Scientist: The target is a polymerase nucleotidyl transferase domain-containing protein from Thermoproteaceae.

Target sequence: MSREFIELLKRKAEERERIIKNLDDYLMRIKEAARELDPKARVVLFGSFARGNPRPDSDIDILVITDAWRKAEMIVHISERVGGVGIFEIHVATTEEYENWYMQFIDAYREV

Starting minibinder: SRERRMLRRKVRAQTRDIAESRGIPASEEEVSQVVSSIVDAVERAGSPGLRKYIRQAAPLLALKLLLALQQ

Computed backbone of the complex, before any changes:
Amino acid sequence: MSREFIELLKRKAEERERIIKNLDDYLMRIKEAARELDPKARVVLFGSFARGNPRPDSDIDILVITDAWRKAEMIVHISERVGGVGIFEIHVATTEEYENWYMQFIDAYREV
Amino acid sequence: SRERRMLRRKVRAQTRDIAESRGIPASEEEVSQVVSSIVDAVERAGSPGLRKYIRQAAPLLALKLLLALQQ
């Protein structure tokens, strides 16, 4: 395992700890970044962090709901401004996709 | 494999999305080159953690690679 990869893992572990300790602030920053592109965007925390039972290796699952913006660009825009790559798992969905697919699988959520 | 084809299709959609959103004039050949680079990086990753990181970073990697291909 290369020295560069080991250093990446250490930085990601430190970043993960900081994000978890300051999760509400980061969620607000994600929402603010999303709304720079779509003022009507909604942001939802779901998965184990919303249930309150995260494992040490759990992703922080984020859903961005937008009808007005391209999915991959939304991810890039948020990531450039907030960070957390490899720590947040960012999903982007239209309102229709949210209602037809994500709501069927989400048992716990918190709208930001 | 089926997993590779699914990953390639997803990354291609992401790459085209980024190119259009950012106004990057990328040929079909350039898009395919970006997609292959990312998919190969996922497959060559030495650990499950690194593979996951690359998949999650794929949209950012696509942007950087598209920009690098511009002259």

Colleague: Nothing here is measured in a lab; every structure and every outcome is a computed prediction.

Scientist: Is binding impaired by I18->M + S21->N in the binder?

Colleague: Yes, it is predicted to be severely impaired. In the starting design, our baseline, I18 of helix 1 rests against target A72 and V76, and S21 against target E73. The mutant cannot be placed reliably on the target, and neither substitution can be blamed alone.

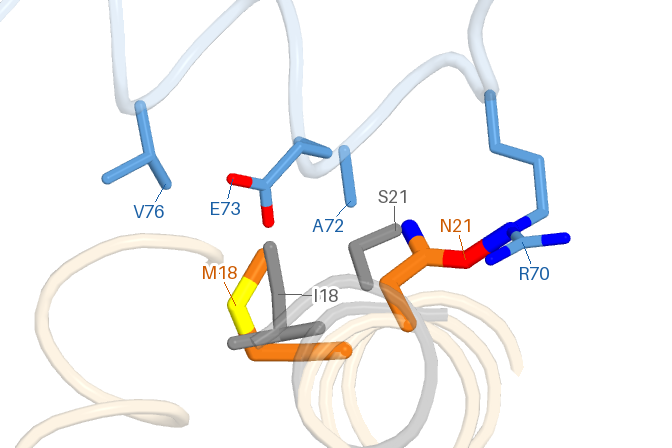
I18->M + S21->N, with old side chains in gray, new ones in orange, and target R70, A72, E73 and V76 in blue. The close-ups each come from a single predicted structure, whose polar contacts are dashed; only those that persist from model to model count as bonds in the text.

Scientist: Does D17->E gain or lose affinity compared with the baseline?

Colleague: Neither; predicted affinity is conserved, so D17 stays. This helix 1 aspartate lies against target R70 and A72 and hydrogen-bonds to the backbone of target K71 and A72. Glutamate, a longer acid, keeps all that and reaches the target's E73 backbone too, while binder E20 and Y53 lose their packing with target R70 and L8, respectively.

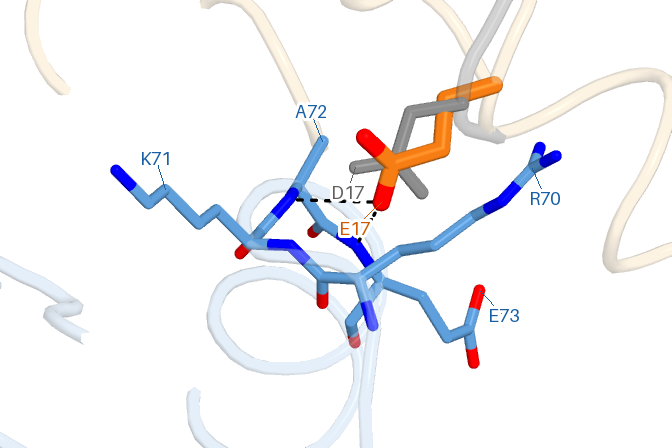
D17->E beside target R70, K71, A72 and E73.

Scientist: True or false: D17->M + Q56->K strengthens binding.

Colleague: False; predicted binding gets far weaker. Methionine's side chain cannot replace the hydrogen bonds of D17, and lysine displaces a helix 3 glutamine that bonds to target D59 and the target's G86 backbone. No dependable complex emerges, and the two effects cannot be separated.

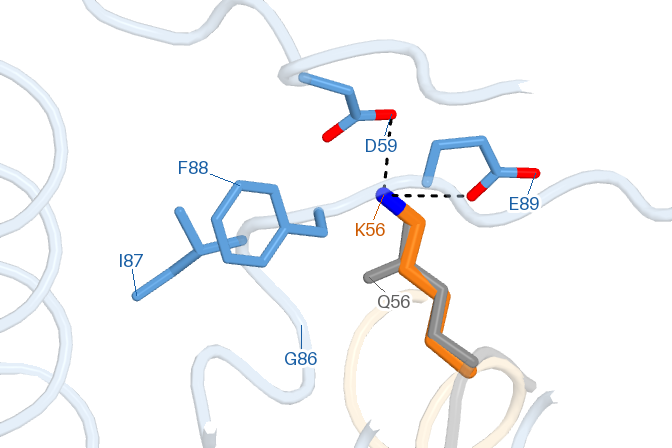
Q56->K near target D59, G86 and E89.

Scientist: With Q56->R + A57->V, does the binder become less sticky toward the target?

Colleague: No, it is predicted to become stickier, and this is the new baseline. R56 keeps the bond to the target's G86 backbone and forms salt bridges with target D59 and E89, an acidic pair that plausibly suits its positive charge. Next door, V57 fits against target V85, which alanine only grazes, and binder L60 gains contact with that valine as Y53 loses it. Either substitution could contribute.

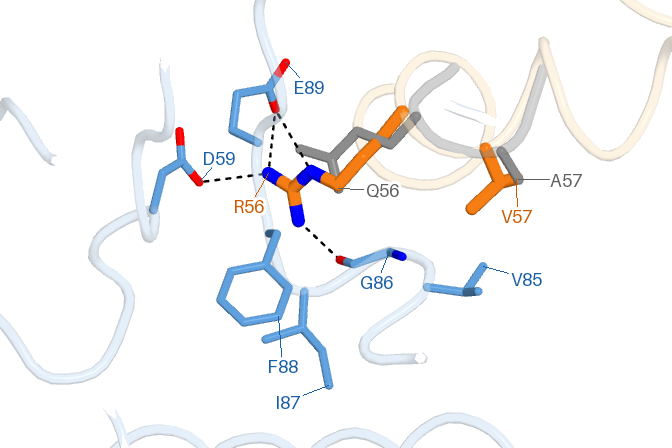
Q56->R + A57->V with target D59, V85, G86 and E89.

Scientist: Is binding impaired by D17->H?

Colleague: Yes, badly, according to the prediction, which finds no convincing bound arrangement. Histidine is bulkier and mostly neutral, so it probably cannot stand in for a carboxylate that accepts hydrogen bonds from the target backbone at K71 and A72.

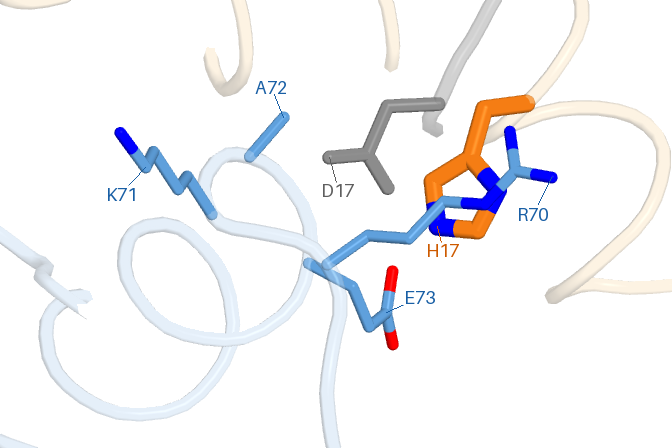
D17->H alongside target R70, K71, A72 and E73.

Scientist: Explain whether the M6->L mutant gains or loses affinity.

Colleague: Neither; computed affinity is about the same, and M6 is kept. Neither side chain makes lasting contact with the target from this spot early in helix 1, which likely explains the indifference.

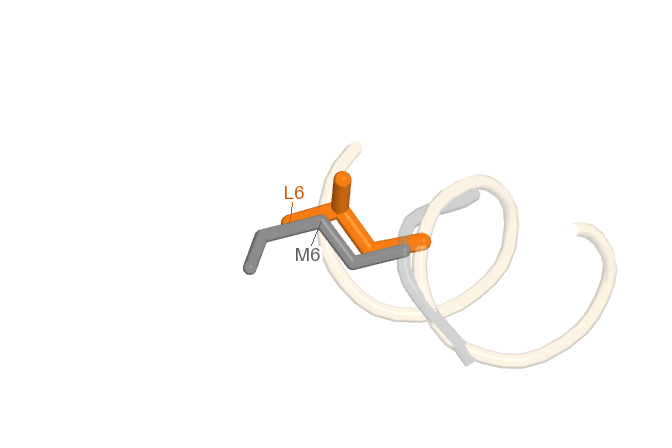
M6->L, with no target residue near enough to draw.

Scientist: True or false: L60->V strengthens binding.

Colleague: True, predicted binding improves, and V60 joins the baseline. From helix 3, leucine presses against target V76, S79 and V85, whereas the shorter valine only brushes them. Meanwhile binder D17 gains a hydrogen bond to the target's E73 backbone. Perhaps less bulk here lets helix 1 settle better.

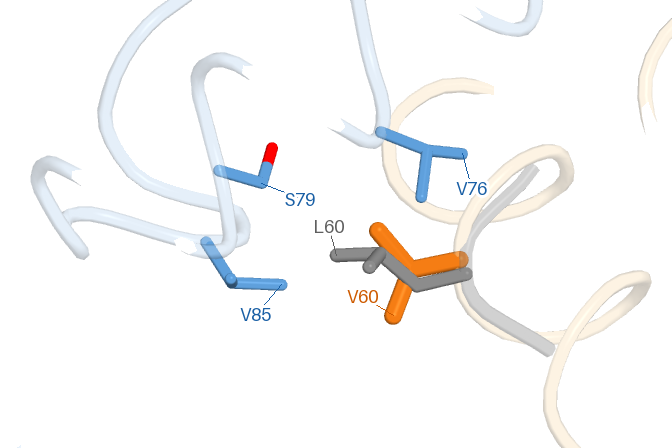
L60->V facing target V76, S79 and V85.

Scientist: Does G49->E + V57->A make the binder less sticky?

Colleague: No, it is modelled as stickier, and both substitutions are carried forward. Position 49 in helix 3 has no stable target contact before or after, and returning to A57 leaves only a light touch on target V85. Binder R55 gains a salt bridge with target E89, which may help, but the contacts at the substituted positions do not explain the gain.

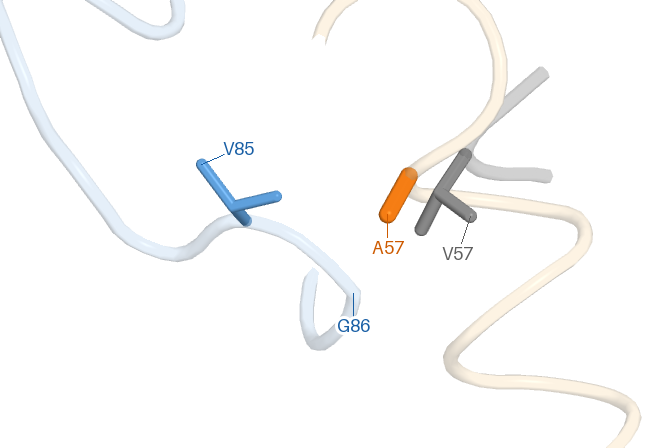
V57->A next to target V85 and G86.

Scientist: Does S21->L impair binding?

Colleague: Yes, the predicted loss is large. Serine touches target E73, and leucine reaches target R70 as well. But one helical turn away, binder D17 loses its packing with target A72 and its bonds to the K71 and A72 backbone. The extra bulk seems to push that aspartate out of place.

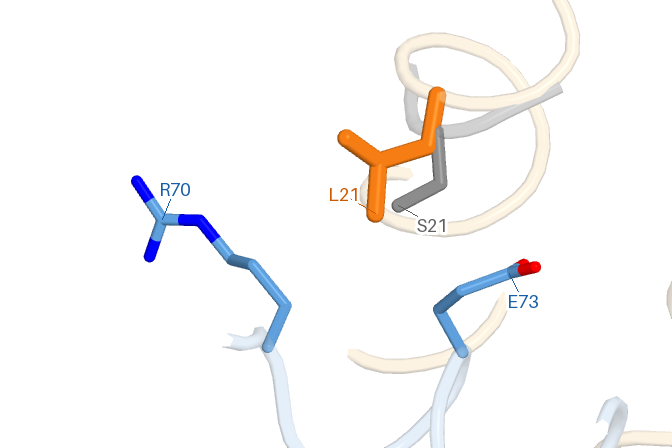
S21->L with target R70 and E73.

Scientist: Does R22->Y gain or lose affinity against the baseline?

Colleague: It loses a great deal of predicted affinity. R22, in helix 1, forms salt bridges with target E73 and E80. Tyrosine still leans on E73 but, being uncharged, makes neither bridge, and binder D17 loses its bond to that residue's backbone. This acidic patch appears to favor a positive partner.

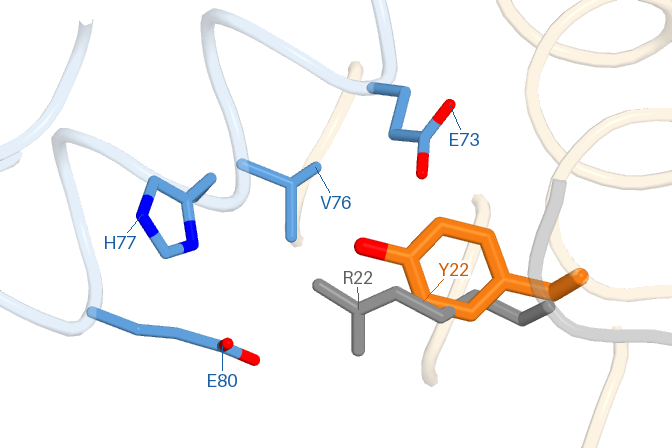
R22->Y near target E73, V76, H77 and E80.

Scientist: True or false: R22->M + R56->K strengthens binding.

Colleague: False; binding is expected to be much weaker, with no trustworthy placement on the target. Methionine removes the charge that pairs with target E73 and E80. Lysine stays positive but lacks the broad, forked tip with which R56 spans target D59 and E89. Either could be responsible.

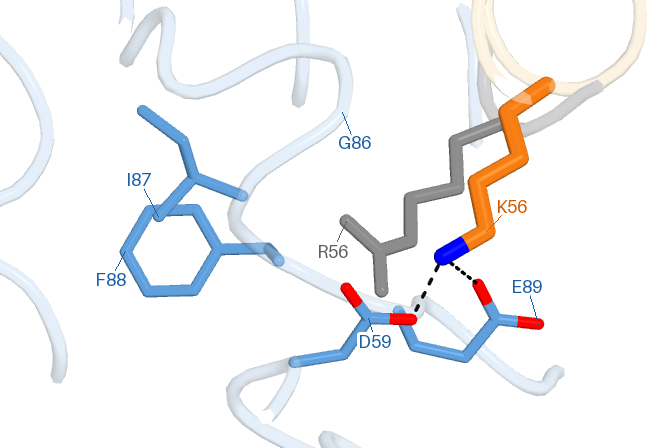
R56->K beside target D59, G86 and E89.

Scientist: With I18->V, does the binder become less sticky?

Colleague: No, it is predicted to be about equally sticky, so I18 remains. Valine, one carbon smaller, keeps target A72 but no longer reaches target V76. Binder V60 picks up contact with V76, possibly compensating.

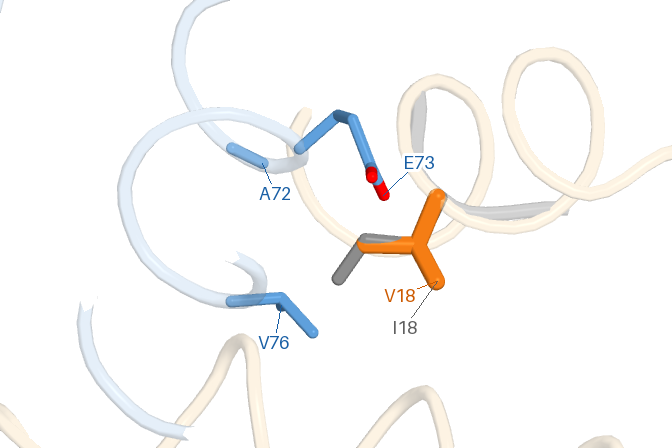
I18->V facing target A72, E73 and V76.

Scientist: Is binding impaired by E20->S?

Colleague: No, it's preserved in the prediction, and the baseline keeps E20. This helix 1 position trades packing and a salt bridge with target R70 for a hydrogen bond, and binder D17 loses its bond to the target's E73 backbone. That salt bridge looks dispensable, at least when a polar contact remains.

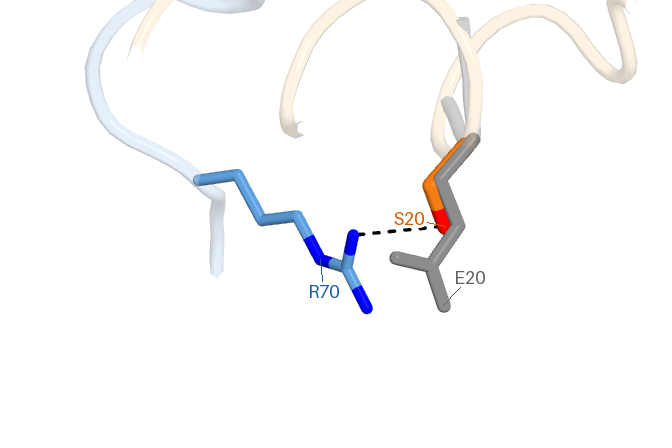
E20->S next to target R70.

Scientist: Explain whether D17->R gains or loses affinity.

Colleague: Its modelled affinity falls sharply. The hydrogen bonds to the backbone of target K71, A72 and E73 vanish, and the new positive charge sits near target R70. Binder E20 loses its salt bridge, and binder K10 ends up close to target K71. Repulsion probably adds to the cost of the missing bonds.

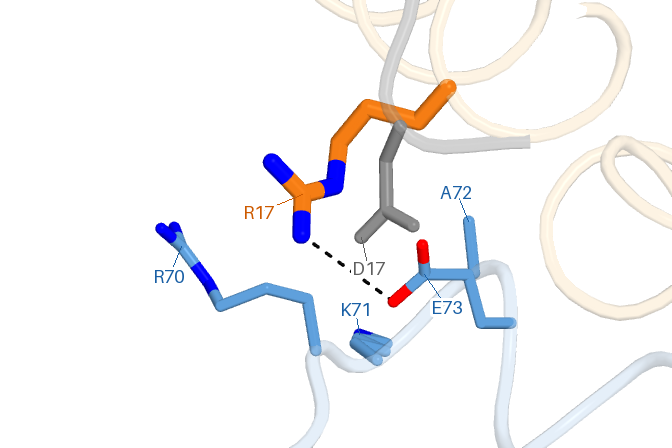
D17->R with target R70, K71, A72 and E73.

Scientist: True or false: D17->Q + R55->D strengthens binding.

Colleague: False; computed binding is far weaker. Glutamine retains the backbone bonds of D17 but not its charge. In helix 3, D55 gives up the salt bridge to target E89, and binder R56 stops packing against that glutamate. Lost electrostatic attraction at either site could account for the drop.

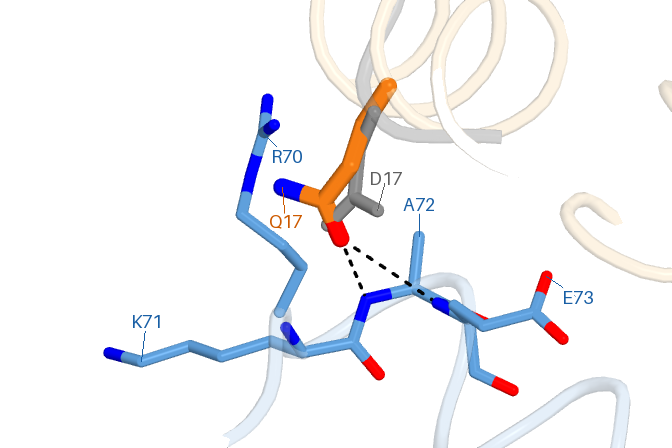
D17->Q near target R70, K71, A72 and E73.

Scientist: Is the P59->Y + V60->F mutant less sticky toward the target?

Colleague: Yes, it is predicted to be far less sticky. In the baseline, these compact helix 3 residues meet target I75 and V85, respectively. Two aromatic rings may be too much for the space, but the mutant has no credible bound structure to confirm that.

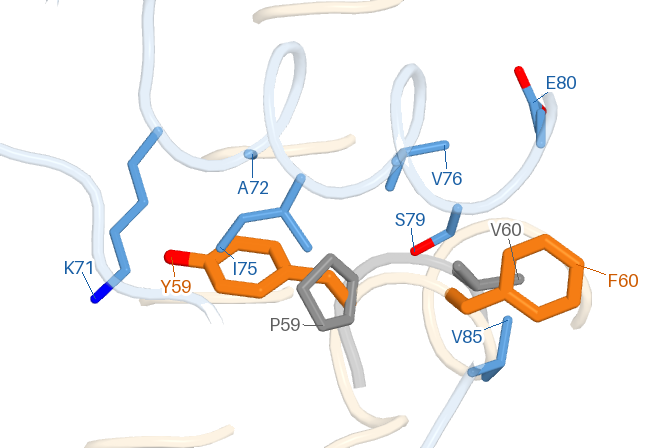
P59->Y + V60->F opposite target I75, V76, S79 and V85.

Scientist: Is binding impaired by D17->E + R56->K?

Colleague: Yes, predicted binding is heavily impaired. E17 keeps the backbone bonds. K56 still pairs with target D59 and bonds to target G86, but both it and binder R55 lack the salt bridges to target E89. Since D17->E alone is tolerated, lysine is the likelier cause, though that comparison comes from an earlier baseline.

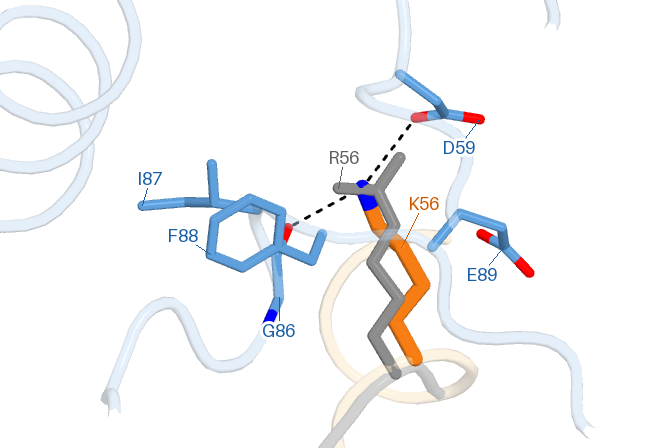
R56->K with target D59, G86 and E89.

Scientist: Does Y53->F gain or lose affinity?

Colleague: Neither; expected affinity is conserved, and Y53 stays. Either ring lies against target K12 and G86 from helix 3, so the hydroxyl seems to add little. Binder D17 loses its bond to the target's E73 backbone without evident cost.

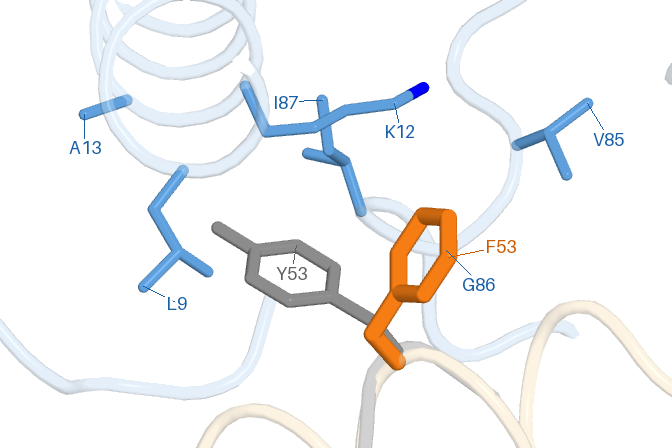
Y53->F among target L9, K12, V85 and G86.

Scientist: True or false: E20->D strengthens binding.

Colleague: False; predicted binding is essentially unchanged, so E20 is retained. The shorter acid no longer packs against target R70 but keeps the salt bridge. As with serine, side-chain length appears to matter little here.

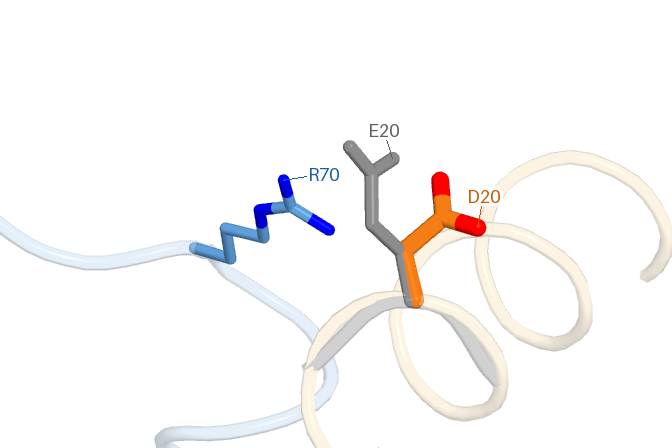
E20->D beside target R70.

Scientist: Which design is best overall?

Colleague: The baseline carrying G49->E + Q56->R + L60->V, with position 57 back to alanine. It is predicted to bind far better than the start, and its interface is modelled with confidence.

Final sequence: SRERRMLRRKVRAQTRDIAESRGIPASEEEVSQVVSSIVDAVERAGSPELRKYIRRAAPVLALKLLLALQQ

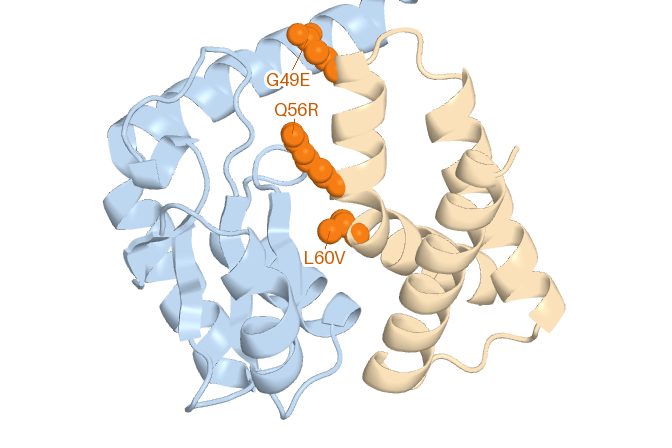
The whole final complex, with the target in pale blue, the binder in pale orange, and side chains that differ from the start as orange spheres.

Scientist: So what does this target want from a binder?

Colleague: On helix 1, the predictions favor an acid at binder position 17, where it can cap the exposed backbone at the start of the target helix, K71 to E73, beside positive R70. They also favor a small residue at 21 and arginine at 22, facing target E73 and E80. Binder position 18 accepts isoleucine or valine, and 20 accepts either acid or serine.

On helix 3, they favor arginine at 56 to span target D59 and E89, probably supported by binder R55. Either tyrosine or phenylalanine serves at 53, and valine does better than leucine at 60. Binder Q14, L50 and K52 contact target A72, F5 and D59, respectively, but no mutant tests their importance.

The substitutions to avoid, by these predictions, are histidine or arginine at 17, leucine at 21 and tyrosine at 22. Lysine at 56 and aromatic rings at 59 and 60 also look unfavorable, although they appear only in double mutants.